Student: The target is a Dabb family protein from Sporichthya: MSGFRHVVMFRWQPEATAEQREAAISALGRLKEEVADLGRLSVGLDAGLAEGNADVVVVGDFPNSEAYLAYQSDPRHTKVVTEYLRPIIAERVALQYEL

The starting nanobody, numbered sequentially along its chain, is: QVKLQESGGGLVQPGESLTLSCAVSVRDPSDYDFGWYRQAPGKQREMVASIGPRGQTDYLDSVKGRFTVSRDNTKNTVKLQMNSLKPEDTAIYYCNAWDSSSRFGSNYWGQGTQVTVSS

Tutor: All structures and binding changes here are computed by a model, not measured.

Student: The first step makes two binder edits, Asp33Tyr in CDR1 and Asp99Tyr in CDR3. Do they weaken or strengthen its grip?

Tutor: The starting design has no reliable pose, so neither aspartate has known contacts. The edits are predicted to weaken the grip. Two acids become bulky aromatics, but the variant has no reliable pose to explain the loss. The starting design remains the current lead.

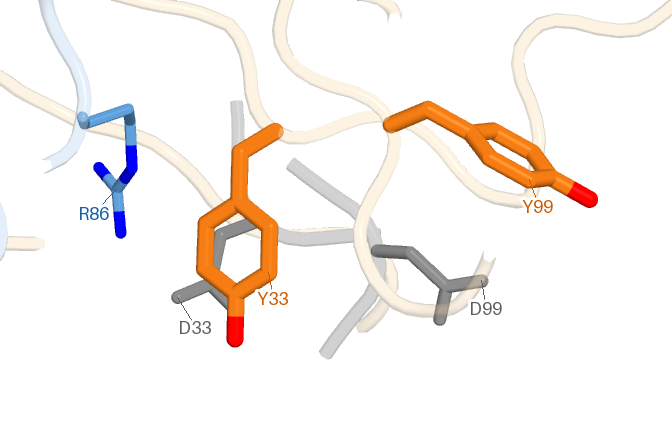
Asp33Tyr and Asp99Tyr with target Arg86, showing old side chains in gray, new ones in orange and target residues in blue. These views use one predicted model apiece and draw its polar contacts as dashes; the text follows the consensus of the predictions, so the two can differ.

Student: What happens to binding with Asp33Trp alone?

Tutor: Predicted binding deteriorates. The placement is still uncertain, so I can only infer that this position suits a small acid better than a large ring.

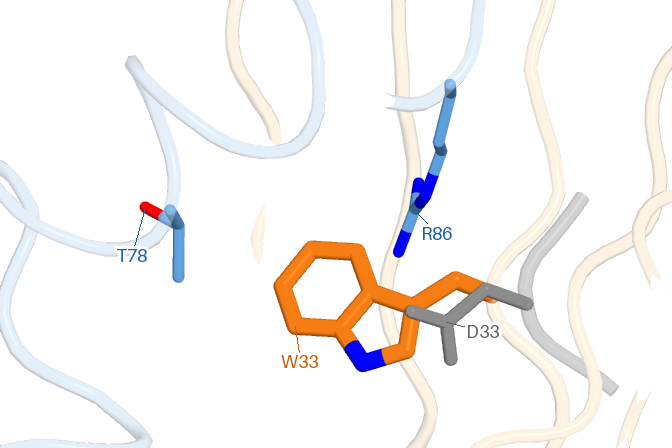
Asp33Trp with target Thr78 and Arg86.

Student: Does Gly105Ser, at a CDR3 position with no known partner, undermine the current lead?

Tutor: No, it keeps pace in the prediction. A small side chain seems tolerated, but no pose emerges and the edit is not kept.

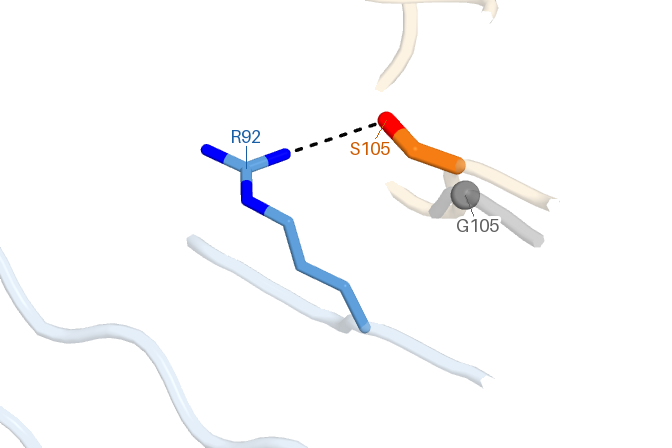
Gly105Ser with target Arg92.

Student: Suppose Asp33Gln and Phe104Asp are introduced, removing a charge from CDR1 and adding one to CDR3. What happens?

Tutor: Binding is expected to weaken. Losing either the acid or the aromatic ring could matter, and there are no dependable contacts to tell them apart.

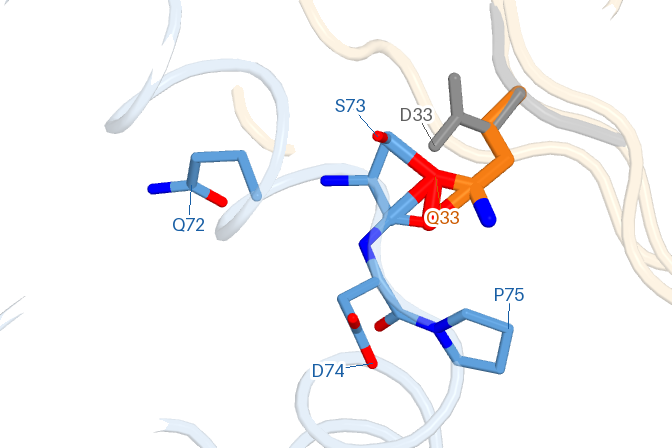
Asp33Gln with target Gln72, Ser73, Asp74 and Pro75, the old binder overlaid on the new pose.

Student: If the binder carries Asp99Tyr by itself, does binding get stronger?

Tutor: No, it is predicted to weaken. This edit could therefore account for some of the first step's loss, though the structural cause is unclear.

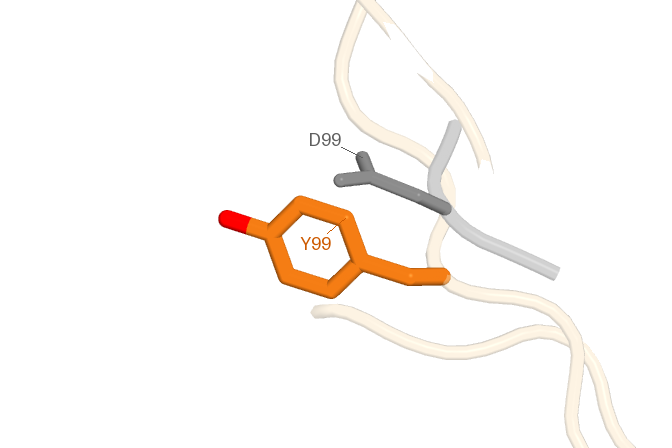
Asp99Tyr, with no target residue close enough to draw.

Student: Trp98Gln and Asn107Trp remove a tryptophan from one part of CDR3 and add one to another. Is the grip weaker or stronger?

Tutor: Weaker, by the prediction. Neither position has established contacts before or after, and either edit could be responsible.

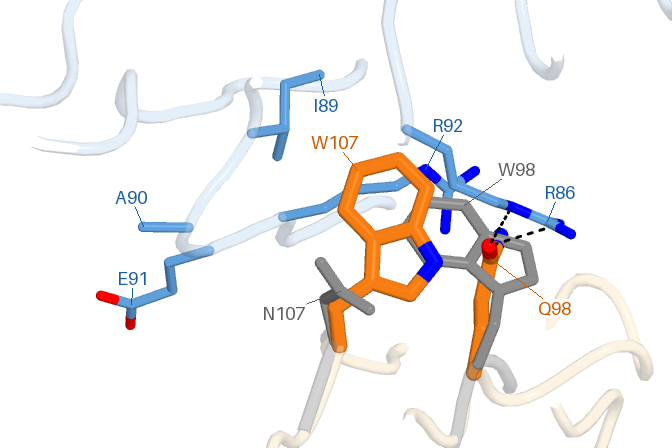
Trp98Gln and Asn107Trp with target Arg86, Ile89 and Arg92, the old binder overlaid on the new pose.

Student: What happens with Arg103His and Gly105Ala, both in CDR3?

Tutor: Modelled binding stays level, and the binder still has no settled position. The edits may both be mild, or they may cancel. Neither is carried forward from this step.

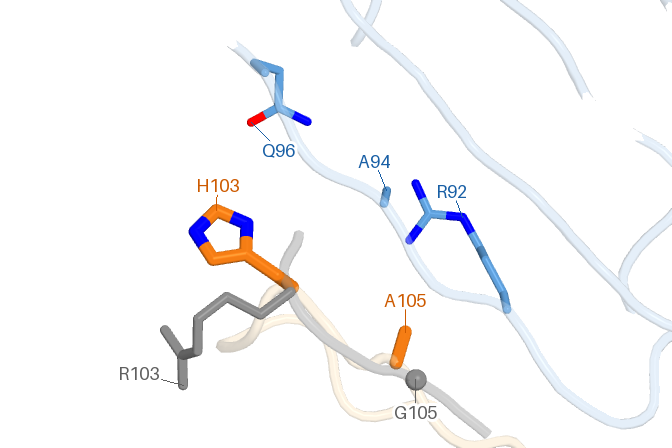
Arg103His and Gly105Ala with target Arg92, Ala94 and Gln96.

Student: Does pairing Asp99Tyr with Gly105His undermine the current lead?

Tutor: Yes, the prediction says it does. Tyr99 is already unfavorable alone, so this tells us little about histidine, and the pose remains unresolved.

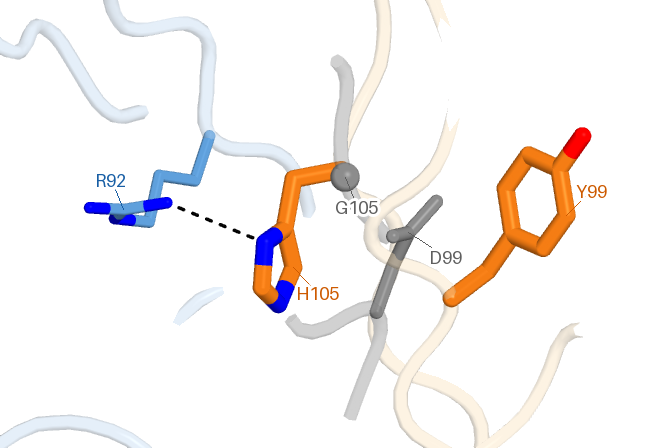
Asp99Tyr and Gly105His with target Arg92.

Student: Suppose neighboring CDR3 residues change, with Phe104Leu and Gly105Ser. What follows?

Tutor: Probably little change in predicted binding. Since serine alone is also neutral, leucine appears to be an adequate hydrophobic substitute at this stage. There is still no trustworthy pose, and the current lead stays.

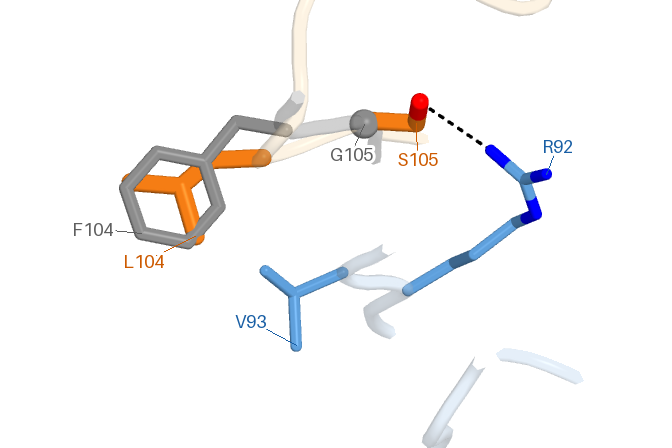
Phe104Leu and Gly105Ser with target Arg92 and Val93.

Student: Does binding get stronger with only Trp98Gln?

Tutor: No, it is expected to weaken instead. Contacts cannot be assigned, but a flexible polar side chain may lack the packing surface that a ring offers.

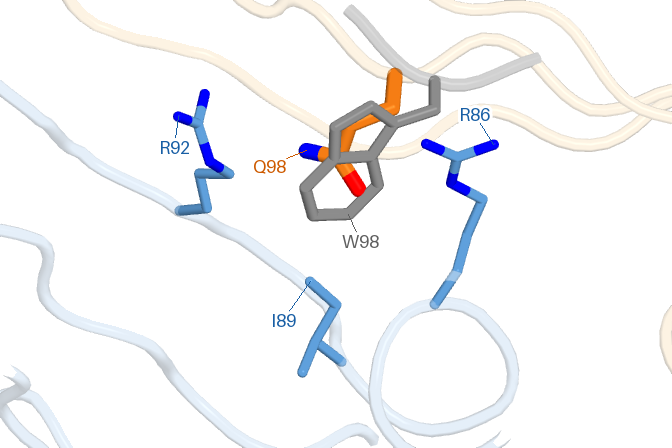
Trp98Gln with target Arg86, Ile89 and Arg92.

Student: Does Asn96Trp, at the base of CDR3, loosen or tighten the grip?

Tutor: It loosens the predicted grip. Tryptophan may be too large here, although neither version is placed well enough to show that.

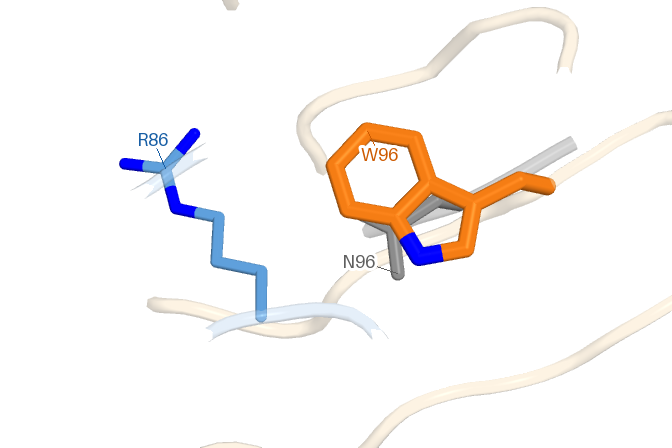
Asn96Trp with target Arg86.

Student: What happens when Ser100Asp and Asn107Lys put opposite charges into CDR3?

Tutor: Computed binding deteriorates. Charges can be costly to bury without partners, but with no firm pose the cause stays open.

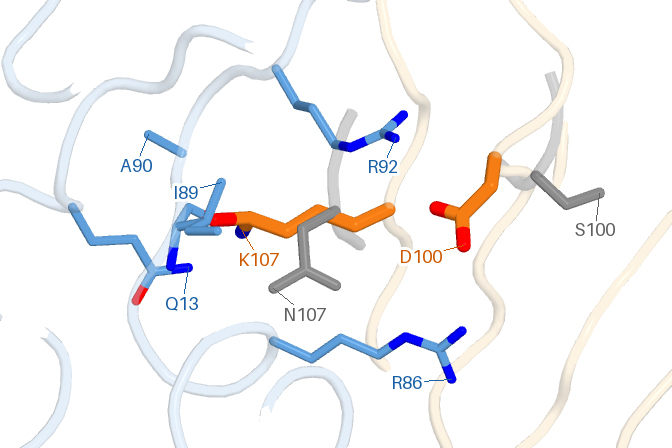
Ser100Asp and Asn107Lys with target Gln13, Arg86, Ile89, Ala90 and Arg92.

Student: Do Phe104Leu and Asn107Phe together undermine the current lead?

Tutor: Yes, in the model they do, again without a usable pose. Leu104 is tolerated alongside Ser105, so suspicion falls on replacing the small polar Asn107, though that edit is not isolated.

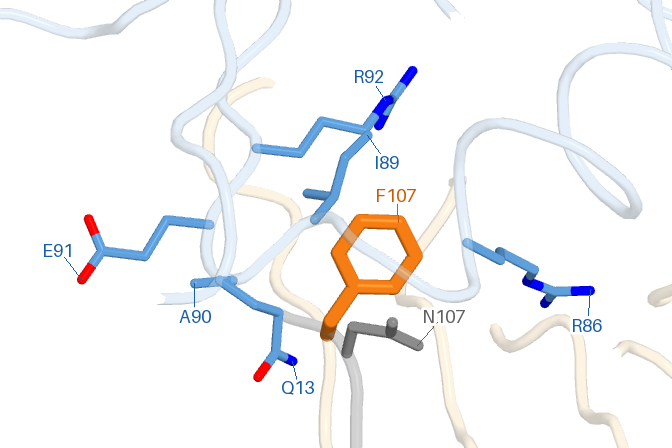
Asn107Phe with target Arg86, Ile89, Ala90 and Arg92.

Student: Suppose Asp33Glu in CDR1 comes with Ser50Gln in CDR2. How does binding respond?

Tutor: It probably weakens, according to the prediction. The negative charge survives, but both side chains grow longer. No reliable contacts show whether that causes crowding.

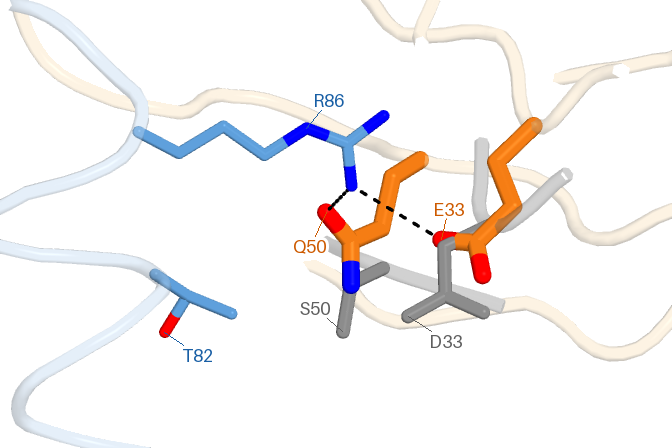
Asp33Glu and Ser50Gln with target Thr82 and Arg86.

Student: The current lead is still the starting design, with no assignable contacts. Do Trp98Phe and Gly105Ala make binding stronger?

Tutor: Yes, it is predicted to get stronger, and a credible pose appears. Binder Phe98 rests against target Arg86, Ile89 and Arg92. Binder Ala105 forms a hydrogen bond, backbone to backbone, with Arg92 in a target strand.

The smaller ring may fit better among the isoleucine and the arginines' hydrocarbon stems while keeping a packing surface that glutamine lacks. Alanine may steady the loop by restricting its backbone. However, Ala105 brings no gain alongside His103, and Phe98 is untested alone, so neither gets sole credit. Both are carried into the current lead.

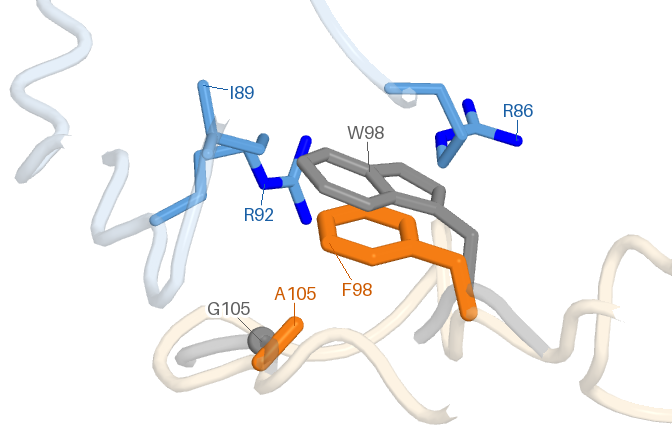
Trp98Phe and Gly105Ala with target Arg86, Ile89 and Arg92.

Student: Next come Gly52Phe in CDR2 and Ser106Arg in CDR3. Gly52 has no consistent contact, and Ser106 only grazes target Ala90 and Glu91. Do they weaken or strengthen the grip?

Tutor: They strengthen it in the prediction. Phe52 lies against Thr78 and Thr82 on a target helix, while Arg106 leans on target Glu91 and forms a salt bridge with it. The ring plausibly covers the threonines' methyl groups, and arginine supplies reach and a complementary charge. Their contributions cannot be separated, and both join the current lead.

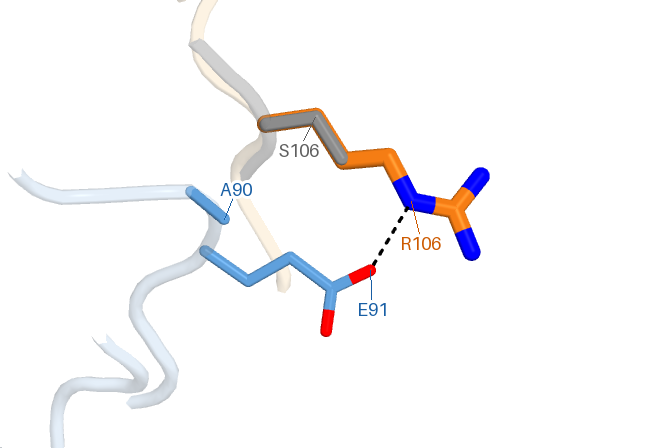
Ser106Arg with target Ala90 and Glu91.

Student: Binder Asp99 just brushes target Arg92, and binder Phe104 sits against target Val93. What happens with Asp99Ser and Phe104Tyr?

Tutor: Predicted binding deteriorates sharply. Tyr104 keeps the Val93 contact and adds a hydrogen bond to target Glu91, but Ser99 has no lasting contact. Elsewhere, the backbone of binder Ser100 loses its hydrogen bond to Arg92, and binder Asp58 no longer sits near target Glu83, which suggests a wider shift.

Asp99 may help shape the loop or attract Arg92, which would also fit the loss with Asp99Tyr, but the new hydroxyl on residue 104 could be disruptive too. An extra hydrogen bond does not guarantee a better interface. Both edits are dropped.

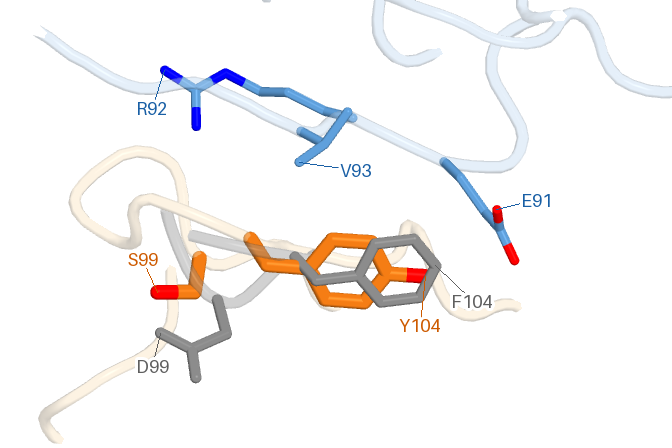
Asp99Ser and Phe104Tyr with target Glu91, Arg92 and Val93.

Student: Phe98 nestles among target Arg86, Ile89 and Arg92. Binder Asn107 hydrogen-bonds to the backbone of Arg86 and Ile89, and lies against target Ala90, to which it also makes a backbone-to-backbone bond. Do Phe98Asp and Asn107Trp undermine the current lead?

Tutor: Yes, severely in the prediction, and the binder no longer has a dependable pose. Aspartate might seem suited to two arginines, but it gives up the ring's packing, while tryptophan cannot reproduce asparagine's amide bonding. Either loss could explain the result, and the current lead is unchanged.

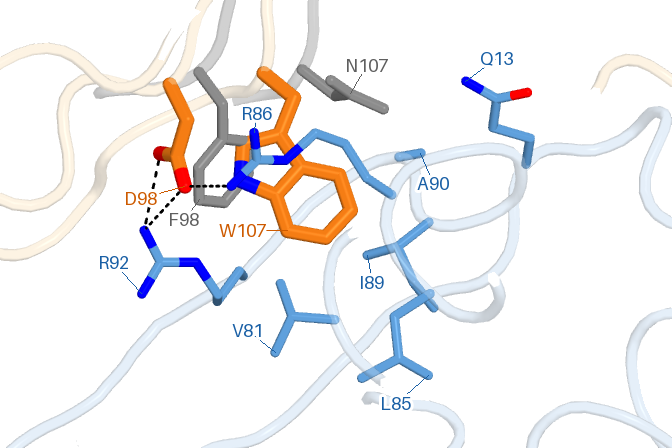
Phe98Asp and Asn107Trp with target Arg86, Ile89, Ala90 and Arg92.

Student: Binder Asp58, in CDR2, forms a salt bridge with target Lys79 but sits near the like-charged Glu83. Suppose Asp58Glu is introduced. What happens?

Tutor: Binding is expected to improve. Glu58 hydrogen-bonds to target Thr78 and Thr82 and rests against Thr78 and Lys79. Both the salt bridge and the close approach to Glu83 disappear. The extra methylene probably lets the acid reach the threonine hydroxyls and escape repulsion. This edit stands alone, so it earns the credit and is kept.

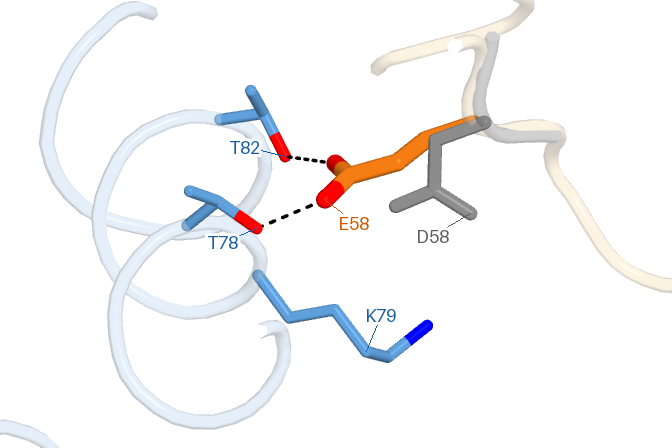
Asp58Glu with target Thr78, Lys79 and Thr82.

Student: Which design is best overall?

Tutor: The one carrying Gly52Phe, Asp58Glu, Trp98Phe, Gly105Ala and Ser106Arg. It is predicted to bind far better than the start, although its interface is only moderately certain: QVKLQESGGGLVQPGESLTLSCAVSVRDPSDYDFGWYRQAPGKQREMVASIFPRGQTEYLDSVKGRFTVSRDNTKNTVKLQMNSLKPEDTAIYYCNAFDSSSRFARNYWGQGTQVTVSS

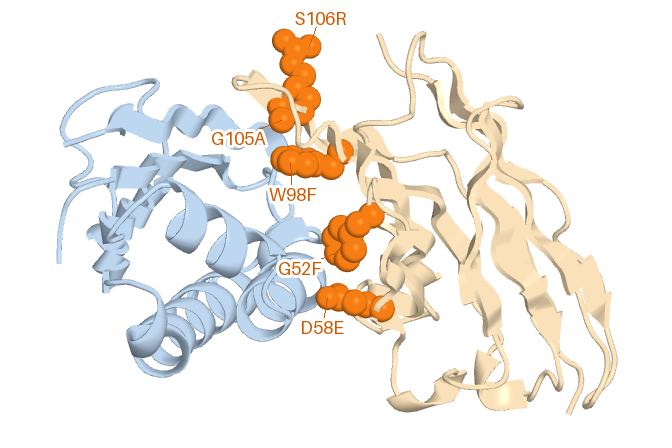
The final complex, with the target pale blue, the binder pale orange and side chains that differ from the start as orange spheres.

Student: What does this target want from a binder?

Tutor: The predictions favor a CDR3 that runs along the target's strand. Binder Asn107, Ala105 and Arg103 pair backbone to backbone with target Ala90, Arg92 and Ala94, and the backbones of Ser100 and Ser102 also bond to Arg92. Around these, they favor a compact aromatic at 98, a hydrophobic residue at 104 against Val93, a small residue at 105, a long positive one at 106 for Glu91, and asparagine's amide at 107.

On the target's helix, they favor a ring at binder position 52 and glutamate at 58, both meeting Thr78 and Thr82. Target Arg86 is a hub, forming a salt bridge with binder Asp33 and touching Asn96 and Phe98. The framework contributes too, with Tyr37 and Trp109 against target Pro87, Met47 against Thr82 and Glu83, and Gln44 against Gln20.

The predictions argue against tryptophan at 33 or 96, glutamine at 98 and tyrosine at 99. More tentatively, since the other evidence comes from paired edits, they favor leaving Asp33, Asp99 and Asn107 as they are, and keeping the ring at 98 rather than trading it for a charge.